The target is a DnaK suppressor protein-like N-terminal domain-containing protein from an unclassified Bacteriovorax.

Target sequence: MDKLKDLIEQRQKLEERIKQLENELKKPLTNDSEENAVEEDNREVLYSLYQVEKENLARVDADINETK

Starting nanobody, numbered sequentially along the chain: QVQLQESGGGLVQAGGSLRLSCAASGSIFSLTSMDWDRQAPGKQRELVATIDNDGIIKYADSVKGRFTISRDNAKNTVYLQMNSLKPEDTAVYYCNALRISSPRDIKEYWGQGTQVTVSS

Computed backbone of the complex, before any changes:
Amino acid sequence: MDKLKDLIEQRQKLEERIKQLENELKKPLTNDSEENAVEEDNREVLYSLYQVEKENLARVDADINETK
Amino acid sequence: QVQLQESGGGLVQAGGSLRLSCAASGSIFSLTSMDWDRQAPGKQRELVATIDNDGIIKYADSVKGRFTISRDNAKNTVYLQMNSLKPEDTAVYYCNALRISSPRDIKEYWGQGTQVTVSS
Repeated sequence: MDKLKDLIEQRQKLEERIKQLENELKKPLTNDSEENAVEEDNREVLYSLYQVEKENLARVDADINETK
Repeated sequence: QVQLQESGGGLVQAGGSLRLSCAASGSIFSLTSMDWDRQAPGKQRELVATIDNDGIIKYADSVKGRFTISRDNAKNTVYLQMNSLKPEDTAVYYCNALRISSPRDIKEYWGQGTQVTVSS
């Protein structure tokens, strides 16, 4: 009973984090080639985190489906 | 090279309904998310509804229960069904799409907007 509510809350938090990461990833790169190299490294980190959060969402959805 | 075209806006009485469409040129299969945003005169643009390829659907609190976003991949179209319209819903509604393919291939697409006017 409380497990389903906890899972739904986790899902909502994941949705918020995923949307925030999407907003960060869509920001354009600058025209400065030195700053672009740093921003490209940061973008790789953001993309990796985004993929992890998508995997976490899939796990939470699977757990919700098993609970109900 | 995705182009988005909104349609379905117009003038409607309070309590009425409209369905907005956002047609994409090319396939929307690879799109990560598609959003409806709106901007009323003198206000900041706000997210109205979002639908993504992982089943995330979110609505602004002001439209929950009244608006429904849906997606038809075969027609390359996203819809916003707007019921129980209020004068406060008056705004230009924009379609936006996001594609995230890799850290270096992230693209955002915008429509031109469609006016929705709700009279009291």

All structures and binding effects described here are computed, and none is measured.

Trial 1 mutates the nanobody's isoleucine 56 to methionine and leucine 98 to valine. This form is predicted to perform on a par with its parent, the starting design, which is kept. Met56 in CDR2 lies against the target's Glu15, Ile18 and Leu57, and Val98 in CDR3 against its Glu22 and Lys26, just as the old residues do. Both sites seem to tolerate a modest change of hydrophobic shape.

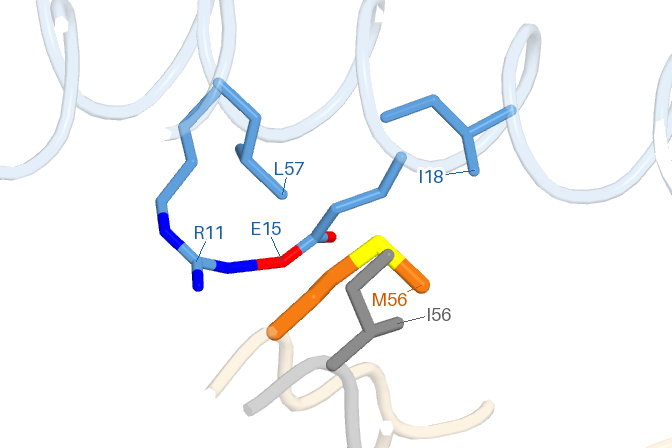
Isoleucine 56 to methionine near the target's Glu15, Ile18 and Leu57, with the old side chain gray, the new one orange and target residues blue. The close-ups each come from a single predicted structure, whose polar contacts are dashed; the discussion ignores those that don't recur across predictions.

Trial 2 changes threonine 50 to valine, isoleucine 56 to arginine and serine 102 to aspartate. Predicted binding is impaired. The variant has no reliable pose, so only the old contacts offer clues. The binder's Thr50 and Ser102 merely graze the target's Lys19 and Tyr47, whereas Ile56 covers a partly hydrophobic patch that may suit a long, charged arginine poorly.

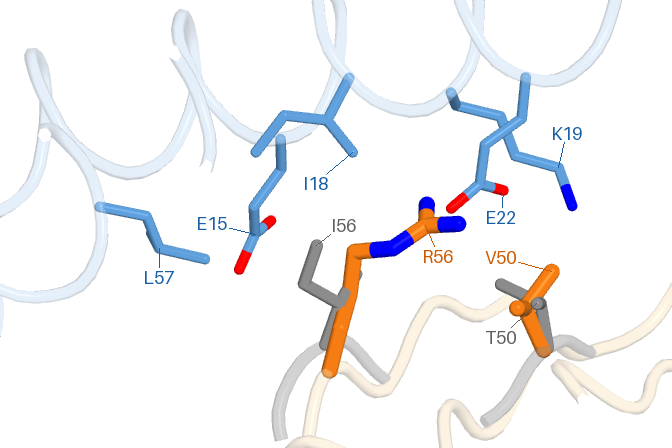
Isoleucine 56 to arginine and threonine 50 to valine, overlaid on the parent's pose near the target's Glu15, Ile18, Lys19 and Leu57.

Trial 3 changes aspartate 52 to arginine, lysine 58 to threonine and isoleucine 106 to valine. Computed affinity turns out higher, and this variant becomes the parent. In CDR2, Asp52 pairs with the target's Lys54 but sits near the like-charged Glu22. Arg52 turns that repulsion into a salt bridge with Glu22, although it is close to the target's Lys19. Thr58 packs against and hydrogen-bonds to the target's Glu15, which lysine only brushes, and Val106 in CDR3 keeps the contact with the target's Leu25 and Lys26.

The surrounding loop adjusts too. The binder's Asn53 and Asp54 let go of the target's Lys54, Ile56 reaches the target's Ala58 and Asp61, and the Ile57 backbone bonds to the target's Arg11. The charge reversal is a plausible source of the gain, but it is not tested alone.

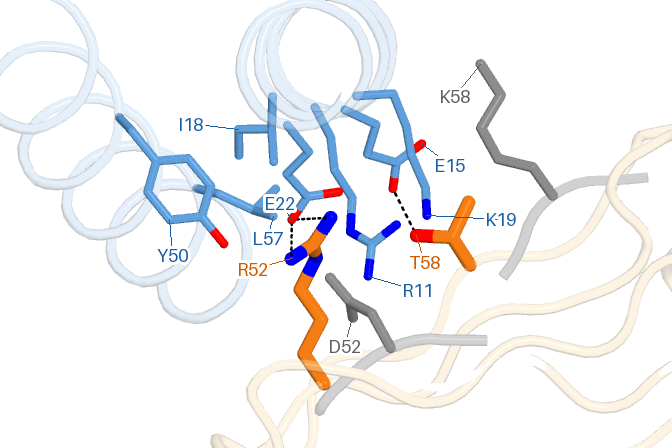
Aspartate 52 to arginine and lysine 58 to threonine near the target's Arg11, Glu15, Lys19 and Glu22.

Trial 4 changes aspartate 54 to asparagine, serine 102 to tyrosine and arginine 104 to leucine. The variant is predicted to perform far worse than the parent and cannot be placed with confidence. The binder's Asp54 and Ser102 contribute little contact, but Arg104 in CDR3 rests on the target's Glu40 and forms a salt bridge with its Glu44. Leucine cannot pair with that acidic patch, and the bulk of Tyr102 may add to the cost.

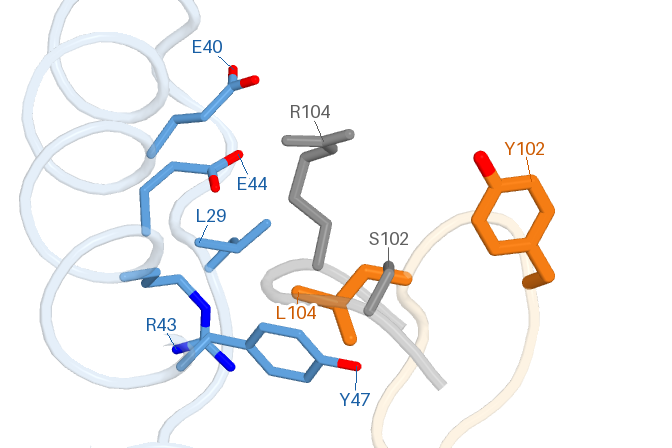
Arginine 104 to leucine and serine 102 to tyrosine, overlaid on the parent's pose near the target's Glu40, Arg43, Glu44 and Tyr47.

Trial 5 changes threonine 32 to aspartate, isoleucine 56 to threonine and serine 101 to aspartate. Modelled binding is preserved, and the parent stays. Asp32 in CDR1 turns a faint contact into a salt bridge with the target's Lys54, and the binder's Arg52 and Thr58 gain bonds to the target's Glu15 and Arg11, respectively. However, the smaller Thr56 gives up close packing on the target's Leu57, Ala58 and Asp61, and position 101 loses its backbone hydrogen bond to the target's Tyr47. Gains and losses appear to cancel.

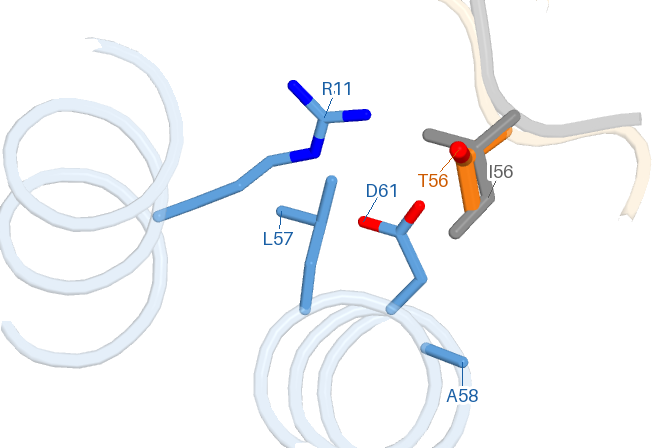
Isoleucine 56 to threonine near the target's Arg11, Leu57, Ala58 and Asp61.

Trial 6 changes arginine 52 to alanine, isoleucine 57 to leucine and isoleucine 100 to proline. Predicted affinity is much lower, and no convincing pose emerges. Alanine cannot keep the salt bridge to the target's Glu22. Proline constrains the CDR3 backbone and replaces a side chain nestled among the target's Glu22, Leu25, Tyr47 and Tyr50. Either seems a likelier cause than Leu57, since that binder position engages the target through its backbone.

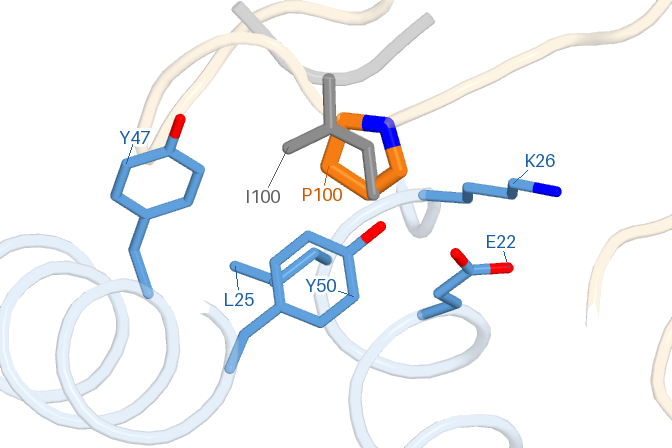
Isoleucine 100 to proline near the target's Glu22, Leu25, Tyr47 and Tyr50.

Trial 7 changes only threonine 32 to aspartate and isoleucine 56 to threonine. This form is expected to perform about as well as the parent, which is retained. Asp32 again pairs with the target's Lys54, while Thr56 packs only against the target's Ala58. As in trial 5, the binder's Ile100 loses contact with the target's Glu22. Comparing the two trials suggests that Asp101 makes little difference in this setting.

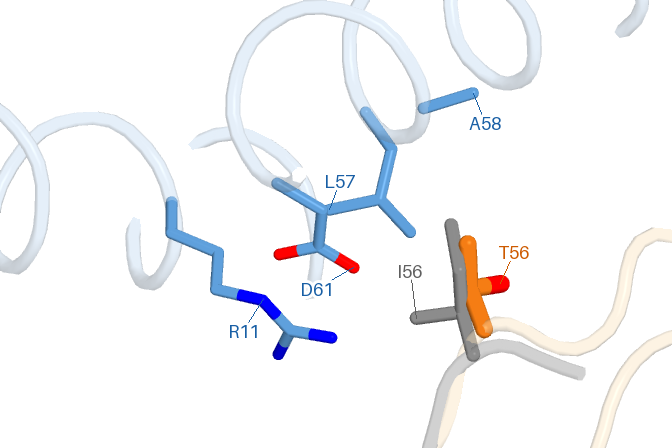
Isoleucine 56 to threonine beside the target's Leu57, Ala58 and Asp61.

Trial 8 changes serine 102 to glutamine and proline 103 to lysine. Predicted binding is severely impaired, with no dependable pose. In the parent, Pro103 in CDR3 fits against the target's Arg43, Glu44 and Tyr47, and its backbone hydrogen-bonds to Arg43. A flexible lysine probably loses both the fit and the loop shape, and brings positive charge near Arg43. A contribution from Gln102 cannot be excluded.

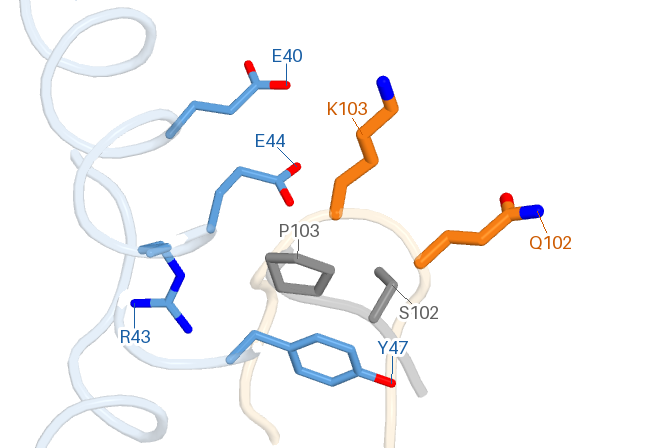
Proline 103 to lysine and serine 102 to glutamine, overlaid on the parent's pose near the target's Arg43, Glu44 and Tyr47.

Trial 9 changes threonine 32 to isoleucine, isoleucine 56 to leucine and isoleucine 57 to serine. Computed affinity comes out lower. Ile32 finds no lasting contact, and Leu56 leaves the target's Leu57, Ala58 and Asp61 for its Arg11. The binder also loses the hydrogen bonds from its residue 57 backbone to the target's Arg11 and from Thr58 to the target's Glu15. Together these changes suggest a less well seated CDR2.

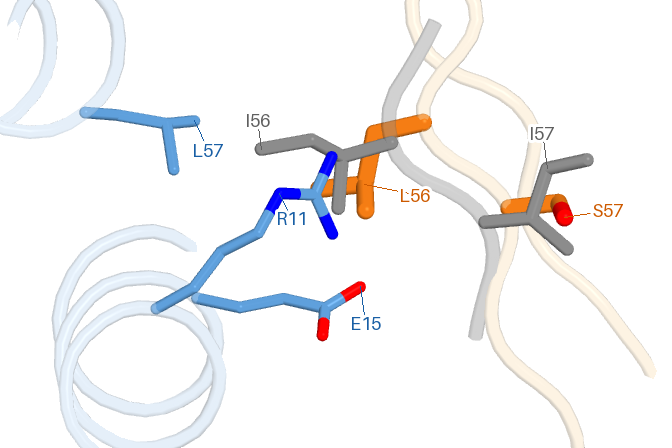
Isoleucine 56 to leucine and isoleucine 57 to serine, with the parent overlaid on the new pose near the target's Arg11, Glu15 and Leu57.

Trial 10 changes threonine 58 to arginine, proline 103 to tryptophan and valine 106 to tryptophan. The variant is predicted to perform far worse than the parent, and its pose is uncertain. Each mutation puts a large side chain where a compact one already meets the target: Thr58 at Glu15, Pro103 at Arg43, Glu44 and Tyr47, and Val106 at Leu25 and Lys26. Crowding against the target's helices is a reasonable explanation.

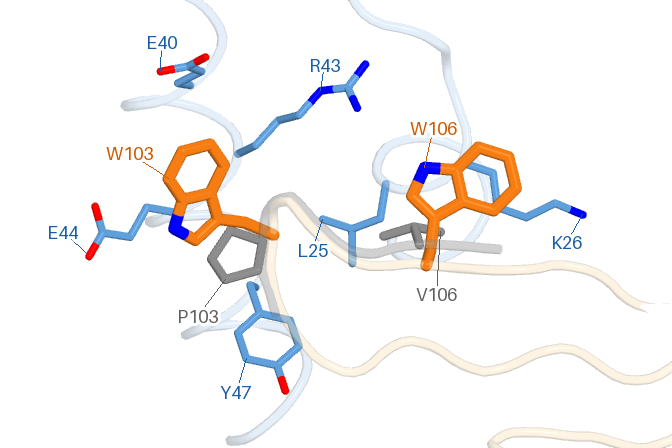
Proline 103 to tryptophan and valine 106 to tryptophan near the target's Leu25, Lys26, Arg43, Glu44 and Tyr47.

Trial 11 changes leucine 31 to phenylalanine and serine 101 to aspartate. Modelled binding is improved, and this variant is the new parent. The mutated residues' own contacts do not explain it: neither side chain at CDR1 position 31 steadily meets the target, and Asp101 loses the backbone bond to the target's Tyr47. Elsewhere, the binder's Thr50, Arg52 and Thr58 gain contacts with the target's Lys19, Glu15 and Arg11, respectively, while Ile57 and Thr58 lose hydrogen bonds and Ile100 leaves the target's Leu25. The benefit may be indirect, through loop positioning.

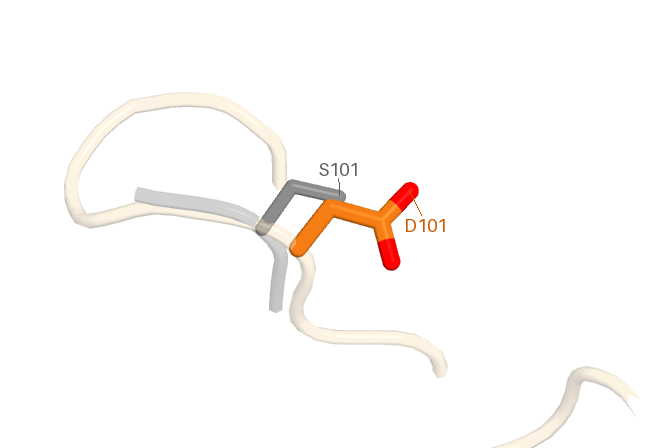
Serine 101 to aspartate, with no target residue near enough to be drawn.

Trial 12 changes isoleucine 56 to histidine and aspartate 101 to glutamate. Predicted affinity turns out lower. His56 packs against the target's Arg11 and Leu57 and hydrogen-bonds to its Glu15 and Asp61, while Glu101 stays peripheral. The binder's Thr58 comes off the target's Arg11, however, and Arg104 loses its salt bridge to the target's Glu44. The new hydrogen bonds apparently do not compensate.

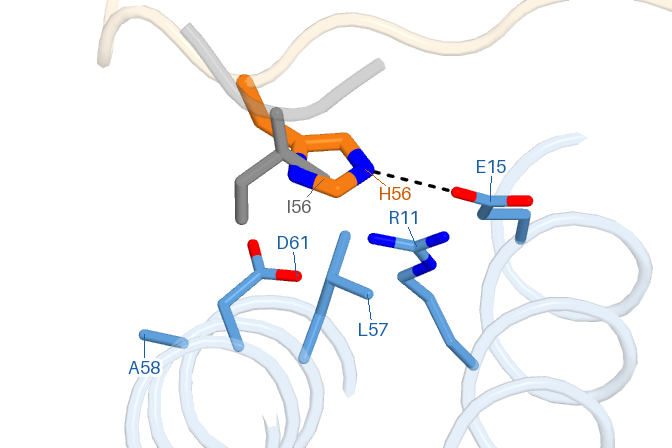
Isoleucine 56 to histidine near the target's Arg11, Glu15, Leu57 and Asp61.

Trial 13 changes threonine 32 to aspartate, isoleucine 56 to threonine and lysine 107 to asparagine. This form is predicted to perform worse than the parent. Asp32 pairs with the target's Lys54, but Thr56 makes only glancing contact. The binder's Ile57 and Thr58 gain hydrogen bonds, while Thr50, Thr58 and Ile100 lose packing on the target's Lys19, Arg11 and Glu22, respectively. Looser packing may account for the decline. Position 107 has no steady contact in either form, so any effect it has is probably indirect.

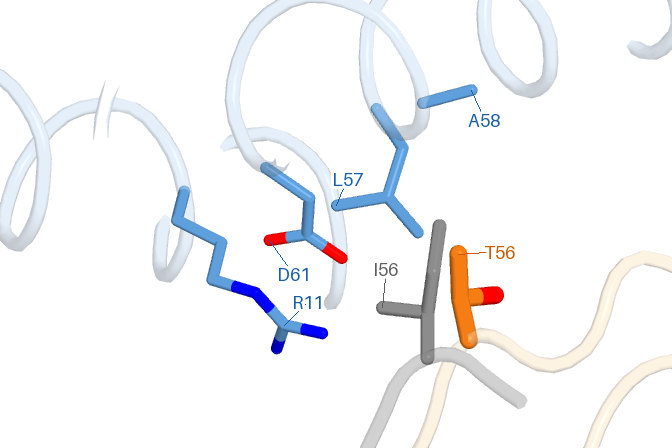
Isoleucine 56 to threonine, shown with the target's Arg11, Leu57 and Asp61.

Trial 14 changes aspartate 101 to glycine and valine 106 to isoleucine. Computed binding is greatly impaired. Local contacts do not account for this, since Gly101 restores the backbone bond to the target's Tyr47 and Ile106 still lies on its Leu25 and Lys26. The CDR2 contacts gained in trial 11 disappear, though the hydrogen bonds lost there return. Glycine may make CDR3 too flexible, but its effect is not separated from that of Ile106.

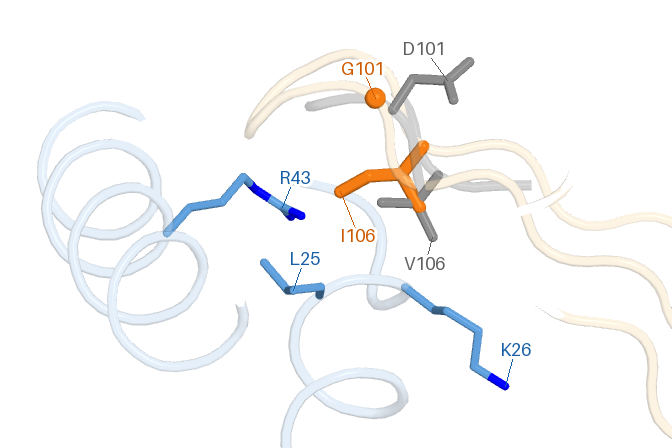
Valine 106 to isoleucine and aspartate 101 to glycine near the target's Leu25, Lys26 and Arg43.

Trial 15 changes threonine 50 to arginine, arginine 52 to asparagine and arginine 104 to isoleucine. Predicted affinity is far lower. Arg50 takes over the salt bridge to the target's Glu22, but Asn52 makes no stable contact, so the bridge to its Glu15 goes. Ile104 still touches the target's Glu40 but cannot pair with its Glu44. The binder's framework Leu47 also loses contact with the target's Lys19. The relocated arginine seems unable to make up for these losses.

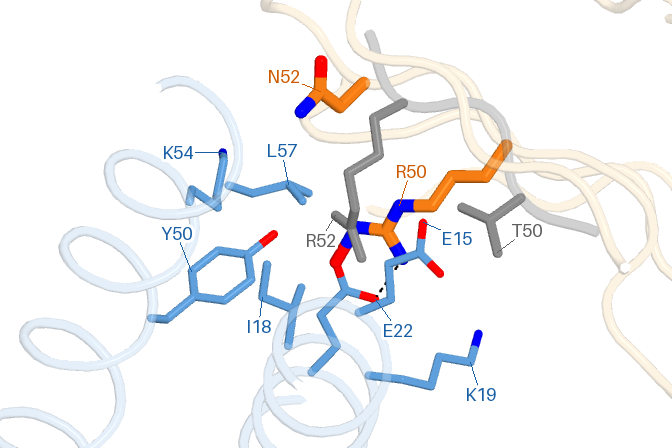
Arginine 52 to asparagine and threonine 50 to arginine near the target's Glu15, Lys19 and Glu22.

Trial 16 changes aspartate 35 to glycine, leucine 98 to tryptophan and isoleucine 100 to proline. The variant is expected to perform far worse than the parent and yields no trustworthy pose. Glycine removes the CDR1 salt bridge to the target's Lys19, tryptophan may crowd its Glu22 and Lys26, and proline likely disrupts packing against its Tyr47 and Tyr50. Pro100 also features in trial 6, which makes it suspect, although it is never tried alone.

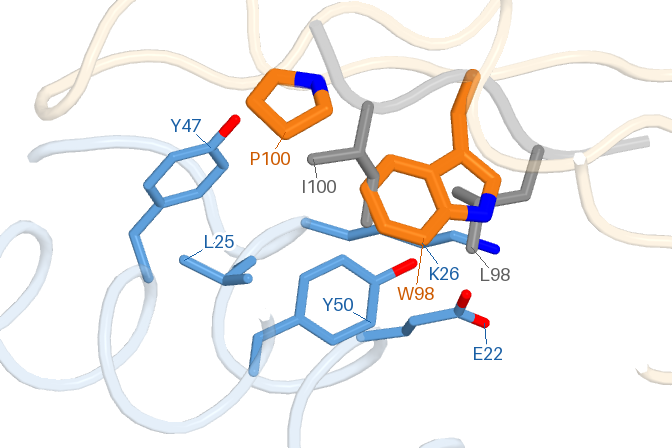
Isoleucine 100 to proline and leucine 98 to tryptophan near the target's Glu22, Lys26, Tyr47 and Tyr50.

Trial 17 changes threonine 32 to aspartate, aspartate 54 to serine and isoleucine 56 to threonine. Predicted binding is improved, and the mutations are kept. Asp32 now hydrogen-bonds to the target's Tyr50 as well as pairing with its Lys54. Thr56 packs against the target's Arg11, Leu57 and Asp61 and hydrogen-bonds to Asp61. The binder's Thr50 adds a hydrogen bond to the target's Lys19, while Ile100 and the Asp101 backbone regain the target's Leu25 and Tyr47.

Ser54 itself only skims the target's Ala58. Because Asp32 and Thr56 bring no gain in trials 5, 7 and 13, Ser54 may help them settle, perhaps by removing a negative charge near the target's Asp61. The pair is never tested alone on this parent, so that remains an inference.

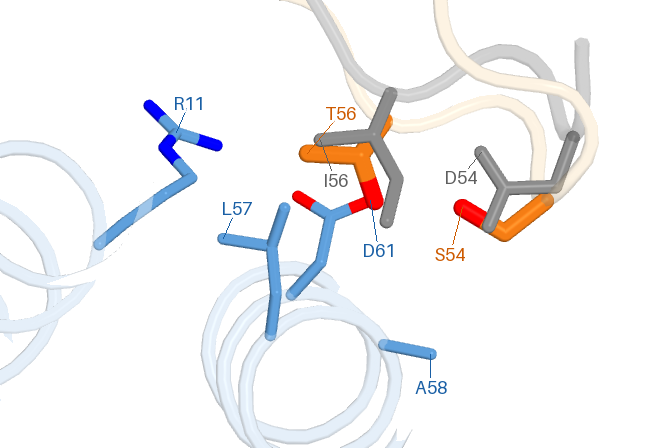
Isoleucine 56 to threonine and aspartate 54 to serine near the target's Arg11, Leu57, Ala58 and Asp61.

The best design combines the mutations of trials 3, 11 and 17. It has a confidently modelled interface and is predicted to bind far better than the starting nanobody.

Final sequence: QVQLQESGGGLVQAGGSLRLSCAASGSIFSFDSMDWDRQAPGKQRELVATIRNSGTITYADSVKGRFTISRDNAKNTVYLQMNSLKPEDTAVYYCNALRIDSPRDVKEYWGQGTQVTVSS

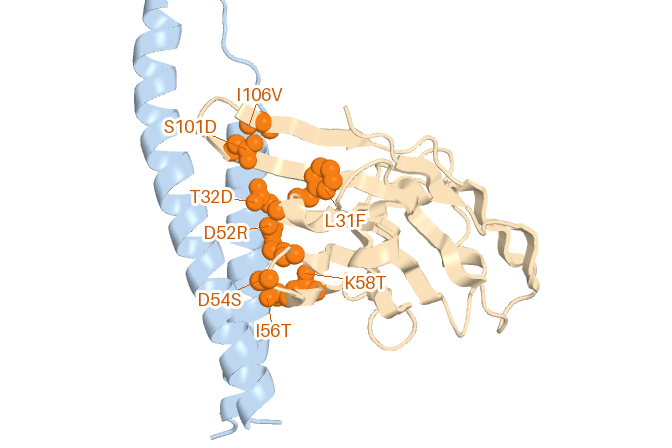
The final complex, with the target pale blue, the binder pale orange and the side chains that differ from the start as orange spheres.

Against this helical, highly charged target, the predictions favor matching charges patch by patch. The binder's Arg52 serves the target's Glu15 and Glu22, and Arg104 serves the patch at Glu40 and Glu44. Acidic side chains at binder positions 32, 35 and 108 meet the target's Lys54, Lys19 and Lys26, respectively. Threonines at 50, 56 and 58 supply close packing, with hydrogen bonds from the first two, and the favored Thr56 comes together with Asp32 and Ser54.

In CDR3, the predictions favor compact nonpolar residues: Ile100 against the target's Leu25, Tyr47 and Tyr50, Pro103 against its Arg43, Glu44 and Tyr47, leucine or valine at 98, and valine at 106. Phe31 and Asp101 are favored as a pair, for reasons the contacts leave unclear. The predictions disfavor combinations that remove Arg52 or Arg104, replace Pro103, put proline at 100 or glycine at 101, or force tryptophan into the CDR3 contact sites. An added salt bridge or hydrogen bond appears to help most when the surrounding packing survives.